Q: The target is a DUF596 domain-containing protein from Pasteurella testudinis.

Target sequence: MKKIKMDILAKSKGRTFIFLFNYFQQSYGCIEDNPRIKDLFLDFIVELMDKGELRLAYKGEYLIGSHREQVDTLKKAWPTHYNEDDPLFDIDNLWWYAYAPAGPVWIYENGDLIWECPA

Starting minibinder: SEEEAKASEKRLDDLATRGIKAVGAGNAEEAKKAMQEVIAELKIFKKLAKTPKNKEYVKGFIPIALKAGKKAGLSSEELKKLQ

Co-folded model of the target and the binder:
Amino acid sequence: MKKIKMDILAKSKGRTFIFLFNYFQQSYGCIEDNPRIKDLFLDFIVELMDKGELRLAYKGEYLIGSHREQVDTLKKAWPTHYNEDDPLFDIDNLWWYAYAPAGPVWIYENGDLIWECPA
Amino acid sequence: SEEEAKASEKRLDDLATRGIKAVGAGNAEEAKKAMQEVIAELKIFKKLAKTPKNKEYVKGFIPIALKAGKKAGLSSEELKKLQ
Repeated sequence: MKKIKMDILAKSKGRTFIFLFNYFQQSYGCIEDNPRIKDLFLDFIVELMDKGELRLAYKGEYLIGSHREQVDTLKKAWPTHYNEDDPLFDIDNLWWYAYAPAGPVWIYENGDLIWECPA
Repeated sequence: SEEEAKASEKRLDDLATRGIKAVGAGNAEEAKKAMQEVIAELKIFKKLAKTPKNKEYVKGFIPIALKAGKKAGLSSEELKKLQ
């Protein structure tokens, strides 16, 4: 994994996805400037899942399916239009904080888990 | 302790989530109440945040809390307390 992605992971591990996404944008560009950032970020989540850094969960239950299928759940729910006046459509910020339908369960080398998925 | 900091961080996340959802639902009274509680809890977390990683959380949380607080109708004085 590239050093930039390792740094983003180190800053974000143990926390909700909004921190991972915010640091990702600081390195790879804002969603406003490049809407393809959405797909790049979702690819990063798949990479982290493939490397055993996290699993996806919602309300205490792991998502099922391949890593790509699970991340597609986030993609389908992530709104395609932006409206900063409505938190549901504040797609680069408040949506991730309050409305995303899955979040991370962080996996540590000692087997410890930190559950940061939506409750 | 780190345990206390983690518990405080969870309370911040829960309160901010309540505030944001209340904004989205048009419940101005609940939105304002939740974000006022974020102000109080953020003071507690700042005192507990001893590690670089916890201090980084504060830096990342403040812009989110400011955005949510403005939408929730916090006063200029209340918004200053989020910083």

A: All structures and outcomes here come from computer prediction rather than measurement, so real binding may differ.

Q: What do L to F at position 12 and K to N at position 71 do to the binder?

A: They are predicted to destabilize the complex severely, leaving no reliable binding arrangement. L12, in the binder's first helix, only grazes the target's Y97. K71, in its third helix, hydrogen-bonds to the backbone of target E84 and rests against L94. Asparagine may be too short for that, though either substitution could be responsible.

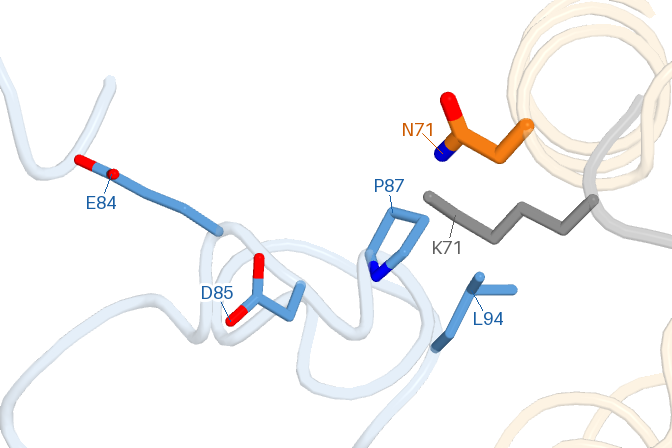
K to N at position 71 near target E84, D85, P87 and L94, with the old side chain gray, the new one orange and target residues blue. Each close-up shows one of several predicted models, with close polar atoms joined by dashes; the discussion ignores those that don't recur across predictions.

Q: How about E to D at position 9 with I to F at position 64?

A: This falls far behind the starting design, and the prediction cannot settle on a pose. E9, in the first helix, forms a salt bridge with target R15 that a shorter aspartate might not reach. I64, in the third, sits against target I18 and Y97, where a rigid ring may not fit.

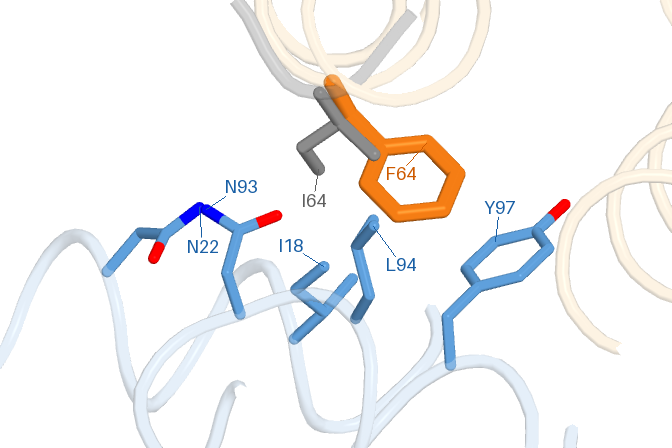
I to F at position 64, with target I18, N93, L94 and Y97.

Q: And K to E at position 21, F to V at position 61 and K to Y at position 71?

A: Predicted binding is greatly reduced, with the binder's placement uncertain. K21, in the first helix, lies against target A98 and Y99, while F61, in the third, brushes F19 and Y97. Reversing a charge, shrinking a ring or replacing K71's hydrogen-bonding amine could each contribute.

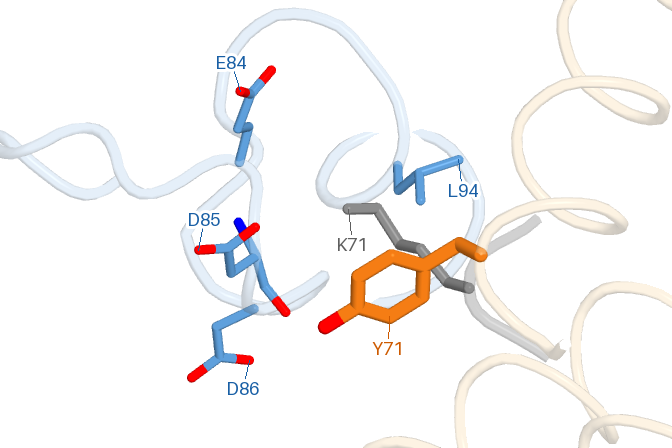
K to Y at position 71, laid onto the earlier pose, near target E84, D85 and L94.

Q: Take E to W at position 9, K to L at position 21 and G to I at position 24.

A: The design badly underperforms in silico and finds no convincing pose. Tryptophan cannot form E9's salt bridge to target R15. G24, in the first helix, skims target P87 and Y99, perhaps leaving no room for isoleucine. The leucine cannot be judged separately.

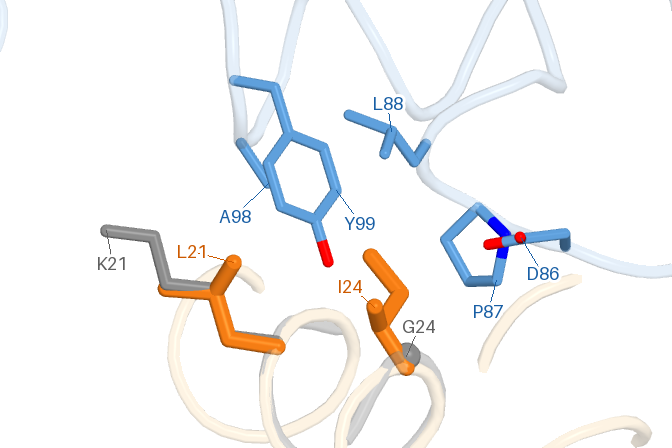
G to I at position 24 and K to L at position 21, laid onto the earlier pose, near target P87, A98 and Y99.

Q: What about E to D at position 56, Y to F at position 57 and G to I at position 60?

A: This comes out ahead in the prediction and becomes the template for further substitutions. All three lie in the third helix. G60 hardly reaches target F19, whereas I60 nestles against F19, N22 and Y23, plausibly filling a gap over aromatic surface. F57 keeps the tyrosine's contacts with target R15 and F19, and D56 still hydrogen-bonds to Y23. In the first helix, T17 gains a hydrogen bond to the backbone of target Y97.

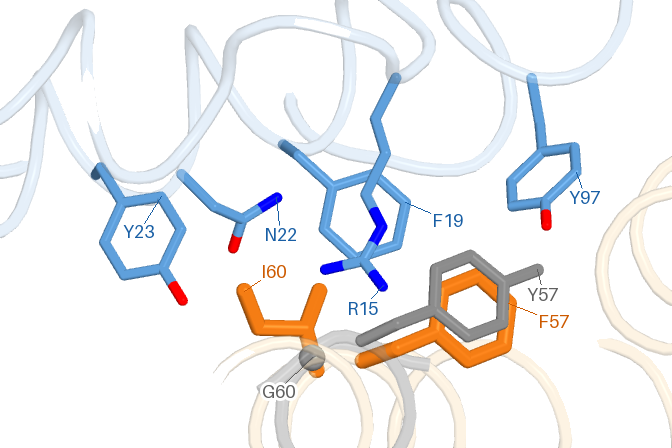
Y to F at position 57 and G to I at position 60, with target R15, F19, N22 and Y23.

Q: How do D to T at position 13, K to E at position 53 and I to M at position 64 fare?

A: They trail the template by a wide margin in the prediction. T13, in the first helix, loses the aspartate's hydrogen bond to target Y97, and relief from the like charge of E116 apparently does not compensate. E53, in the third helix, keeps a main-chain bond to target R15 but loses the lysine's bond to the K13 backbone. M64 trades target I18 for L94.

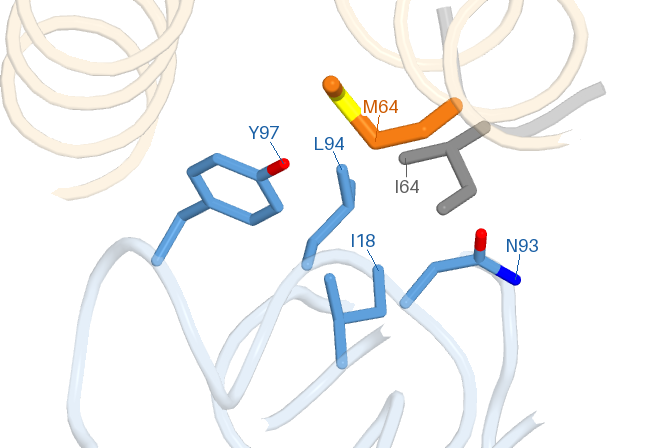
I to M at position 64, with target I18, N93, L94 and Y97.

Q: Suppose the binder takes E to K at position 9, K to R at position 21 and K to Q at position 53?

A: The modelled complex is strongly destabilized. K9 puts a positive charge by target R15, replacing a salt bridge with likely repulsion. Q53 has no lasting contact, and the neighboring N54 loses its hydrogen bond to R15, so the hold on that target loop seems to unravel. R21 only grazes target A98 and nearby residues.

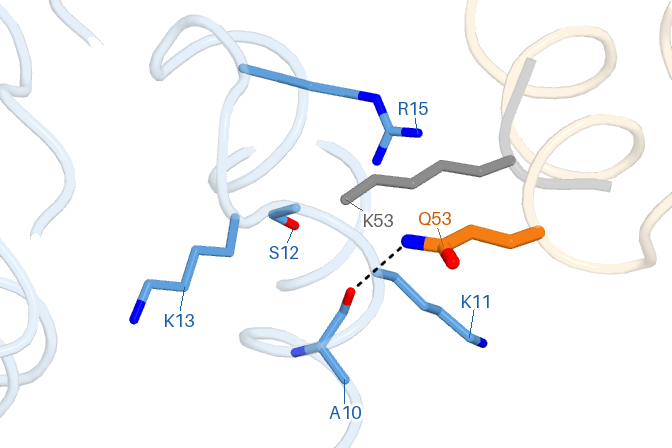
K to Q at position 53, with target K11, K13 and R15.

Q: What follows from F to L at position 57 and K to M at position 67?

A: Predicted binding drops sharply, and no dependable pose emerges. Leucine offers less flat surface than F57 to target R15 and F19. K67, in the third helix, lies along target L94 and forms a salt bridge with D90, which uncharged methionine cannot do.

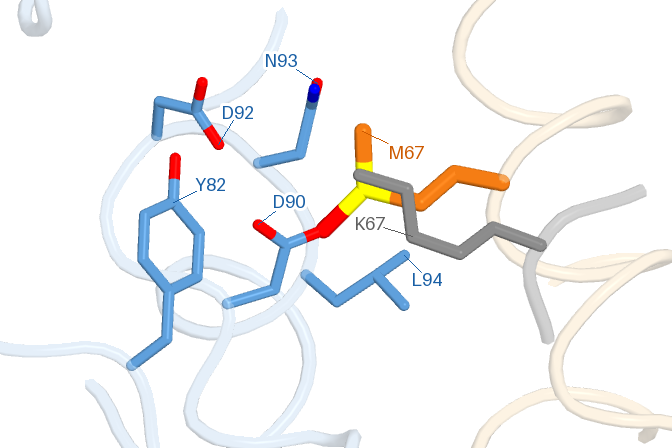
K to M at position 67, with target D90, D92 and L94.

Q: And T to I at position 17 with K to L at position 21?

A: The pair is predicted to stabilize the complex, making this the new template. I17 exchanges threonine's hydrogen bond to the target's Y97 backbone for close contact with Y97 and A98. L21 reaches target Y99 as well as A98. Nonpolar side chains seem to suit this aromatic and methyl surface.

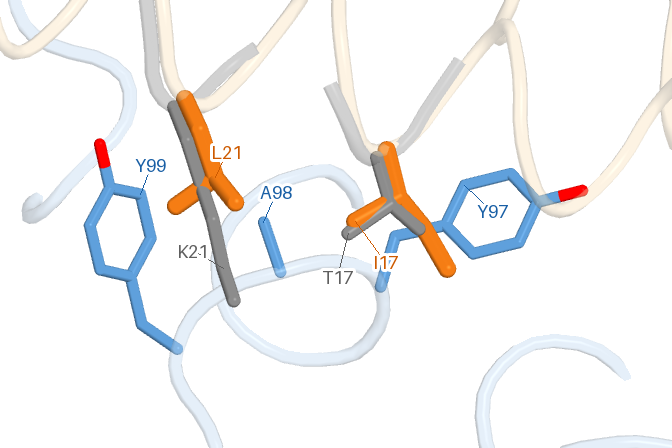
T to I at position 17 and K to L at position 21, with target Y97, A98 and Y99.

Q: What of I to A at position 17, N to H at position 54 and I to A at position 60?

A: This greatly underperforms the template in silico, with no trustworthy placement. The alanines probably leave gaps over target Y97 and A98 on one side and F19, N22 and Y23 on the other. Histidine may also disturb N54's hydrogen bond to target R15.

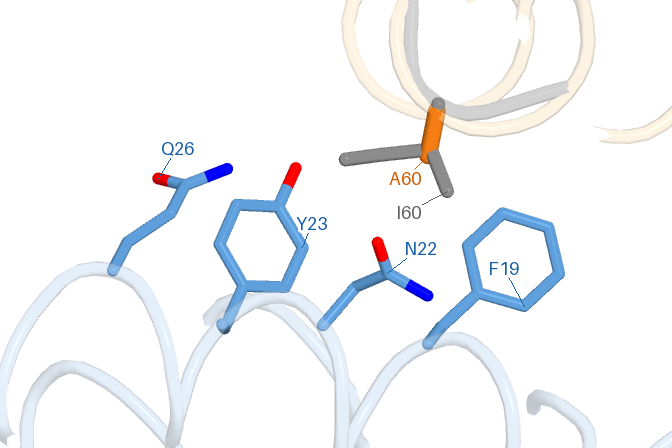
I to A at position 60, laid onto the earlier pose, near target F19, N22 and Y23.

Q: Consider L to M at position 21, K to H at position 53 and F to W at position 57.

A: Predicted binding is essentially unchanged, so the template stays. M21 keeps target Y99 but leaves A98. H53 gives up the bond to the target's K13 backbone, while touching K11 and adding a hydrogen bond to R15. W57 covers target R15 and F19 as phenylalanine does, suggesting room for a larger ring.

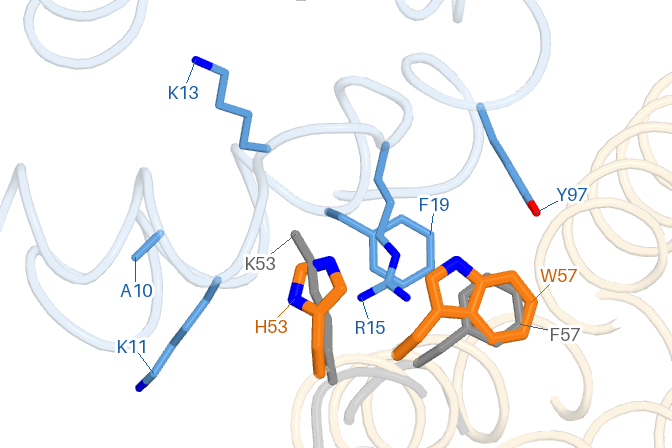
K to H at position 53 and F to W at position 57, with target K11, K13, R15 and F19.

Q: How about E to M at position 9 and K to R at position 53?

A: They come out far behind in the prediction. M9 touches target R15 but forms no salt bridge. R53 hydrogen-bonds to the backbone of target K11 and K13, yet brings its charge close to R15. That arginine thus loses an acidic partner and gains a positive neighbor, a plausible double penalty.

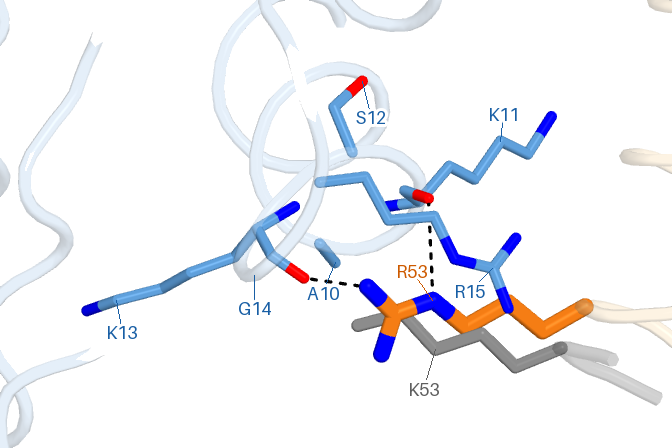
K to R at position 53, with target K11, K13 and R15.

Q: What happens with I to T at position 17, I to G at position 60 and L to E at position 66?

A: A large loss of binding is predicted. T17 and G60 merely brush target Y97 and F19, respectively, so both helices lose nonpolar contact. Position 66, in the third helix, makes no persistent target contact with either residue, so the contacts do not reveal its role.

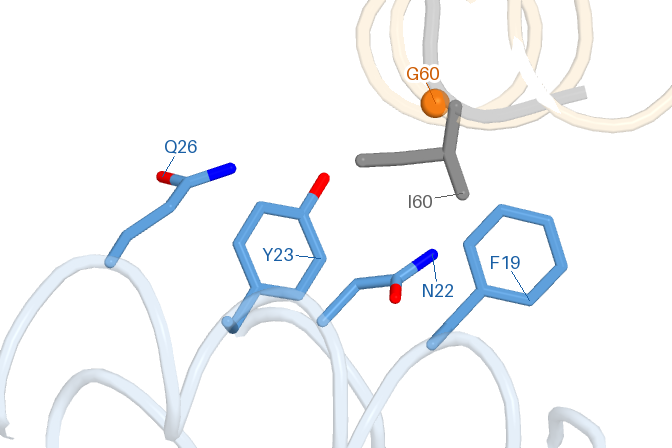
I to G at position 60, with target F19, N22 and Y23.

Q: And A to Y at position 16 with D to E at position 56?

A: In silico the design does much worse and has no well-defined pose. A16, in the first helix, sits directly against target Y97, where tyrosine may be too bulky. D56 only skims target Y23 in this template, and the starting design accommodates glutamate there, so position 16 is the likelier cause.

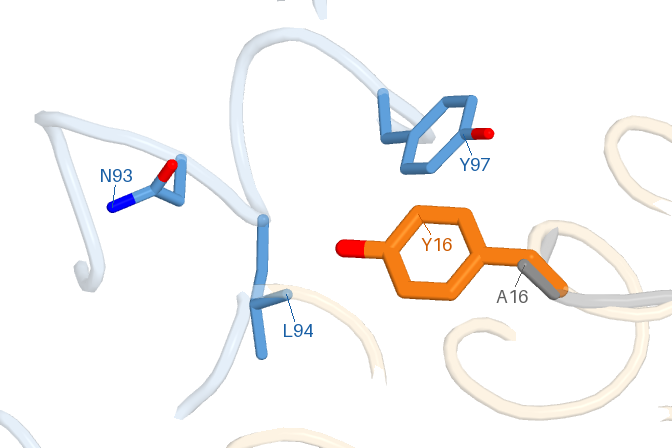
A to Y at position 16, laid onto the earlier pose, near target N93, L94 and Y97.

Q: What about K to S at position 53 and K to I at position 71?

A: The design is about level with the template in the prediction and is not carried forward. S53 loses the bond to target K13 but hydrogen-bonds to R15. I71 retains target P87 while losing L94 and the E84 backbone bond. Neither lysine appears indispensable here.

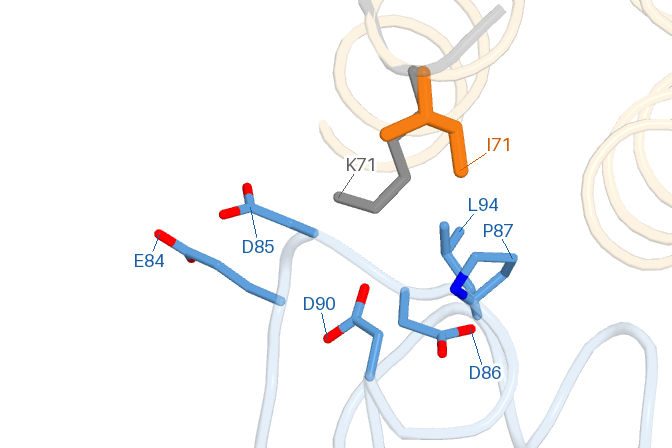
K to I at position 71, with target E84, P87 and L94.

Q: Take L to K at position 21, K to Y at position 53 and K to R at position 67.

A: Predicted binding is improved, and this becomes the template. R67 keeps the salt bridge to target D90, swaps D92 for E84 and adds contact with N93; arginine's broad charged group may suit this acidic loop. K71 also gains a salt bridge to D90. Y53 preserves the lysine's contacts with target K13 and R15 without its positive charge, while K21 gives up Y99. No single substitution can be credited.

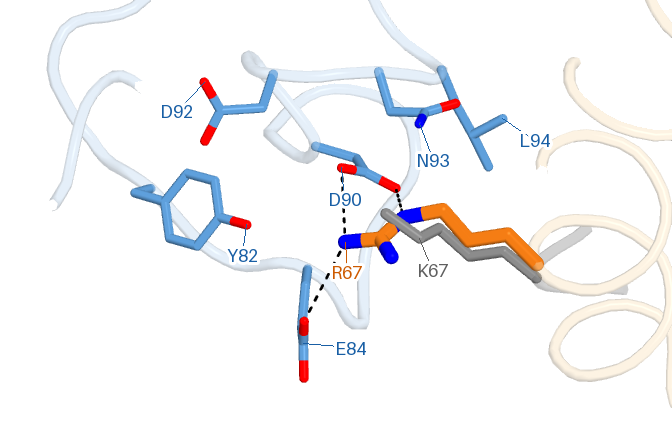
K to R at position 67, with target E84, D90, D92, N93 and L94.

Q: How do Y to K at position 53 and I to G at position 60 compare?

A: They come out behind in the prediction. K53 makes the same contacts as tyrosine, and N54 regains its hydrogen bond to target R15. G60, however, loses target N22 and Y23 and scarcely meets F19, which is the likelier explanation.

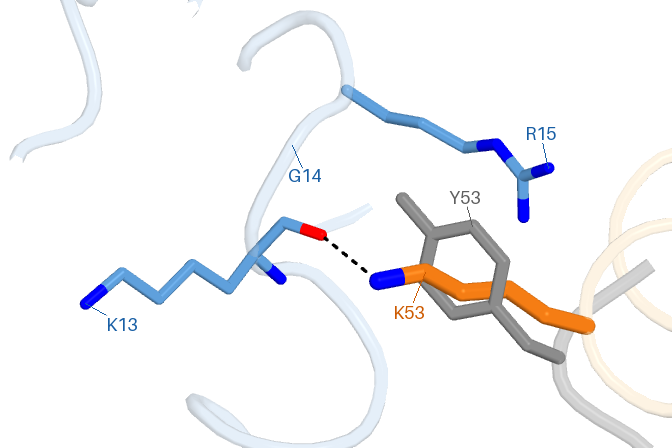
Y to K at position 53, with target K13, G14 and R15.

Q: And K to D at position 21 with R to E at position 67?

A: These are predicted to destabilize the complex heavily. E67 still touches target L94, but the salt bridges to E84 and D90 give way to a like charge beside D90. D21 makes only glancing contact with target A98 and Y99, and the binder's I17 and I20 lose A98 and P87, respectively.

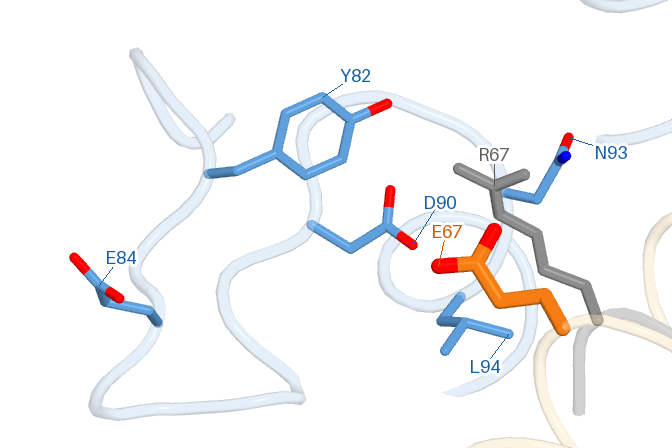
R to E at position 67, with target E84, D90, N93 and L94.

Q: What do A to L at position 16, I to R at position 60 and K to R at position 71 do?

A: The design underperforms substantially in silico. R60 leaves target F19, N22 and Y23, forming a salt bridge with E116 close to the like-charged R15, and the binder's E9 loses its bridge to R15. L16 still meets target Y97, while R71 trades D90 for D85 and loses P87 and L94. The new salt bridges apparently cannot replace the lost contacts.

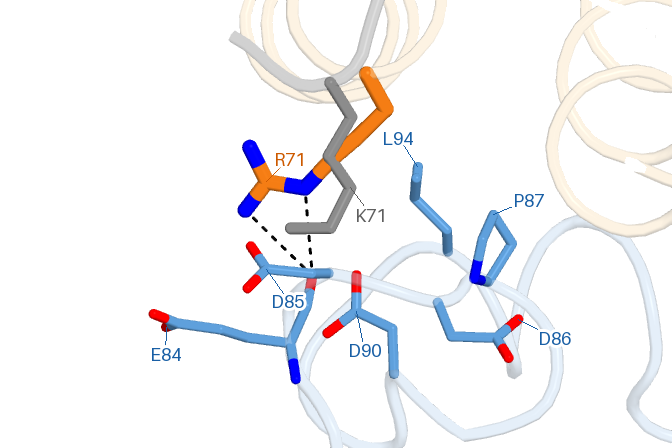
K to R at position 71, with target E84, D85, P87, D90 and L94.

Q: Which design is best overall?

A: The template carrying I17, Y53, D56, F57, I60 and R67 comes out far ahead of the start, with a confidently predicted interface.

Final sequence: SEEEAKASEKRLDDLAIRGIKAVGAGNAEEAKKAMQEVIAELKIFKKLAKTPYNKDFVKIFIPIALRAGKKAGLSSEELKKLQ

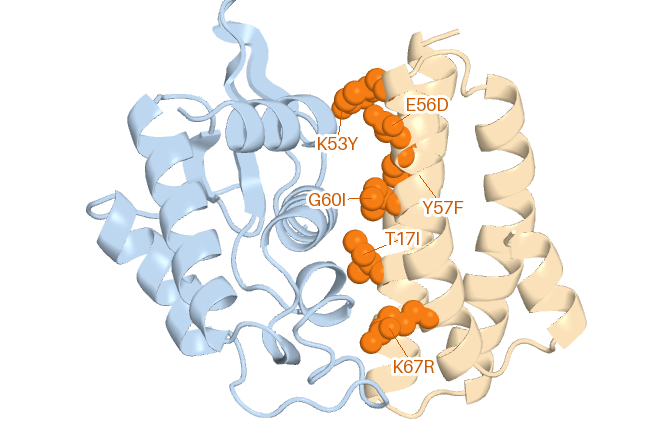
The final complex, with the target pale blue, the binder pale orange and side chains that differ from the start as orange spheres.

Q: What does this target want from a binder?

A: The predictions favor a nonpolar center flanked by complementary charges, though these lessons are inferred from grouped substitutions. On the first helix, a small A16 and the larger I17 and I20 cover target Y97, with the isoleucines reaching A98, while D13 hydrogen-bonds to Y97. On the third, an aromatic at 57 and isoleucines at 60 and 64 cover target F19, Y23, I18 and Y97.

At the edges, the predictions favor glutamate at 9 for target R15 and a positive side chain at 67 for the acidic loop around D90, supported by K71. Positions 21, 53 and 71 tolerate some variety. They disfavor shrinking 17 or 60, adding bulk at 16, placing arginine at 60, removing the acid opposite target R15 and putting a negative charge beside target D90.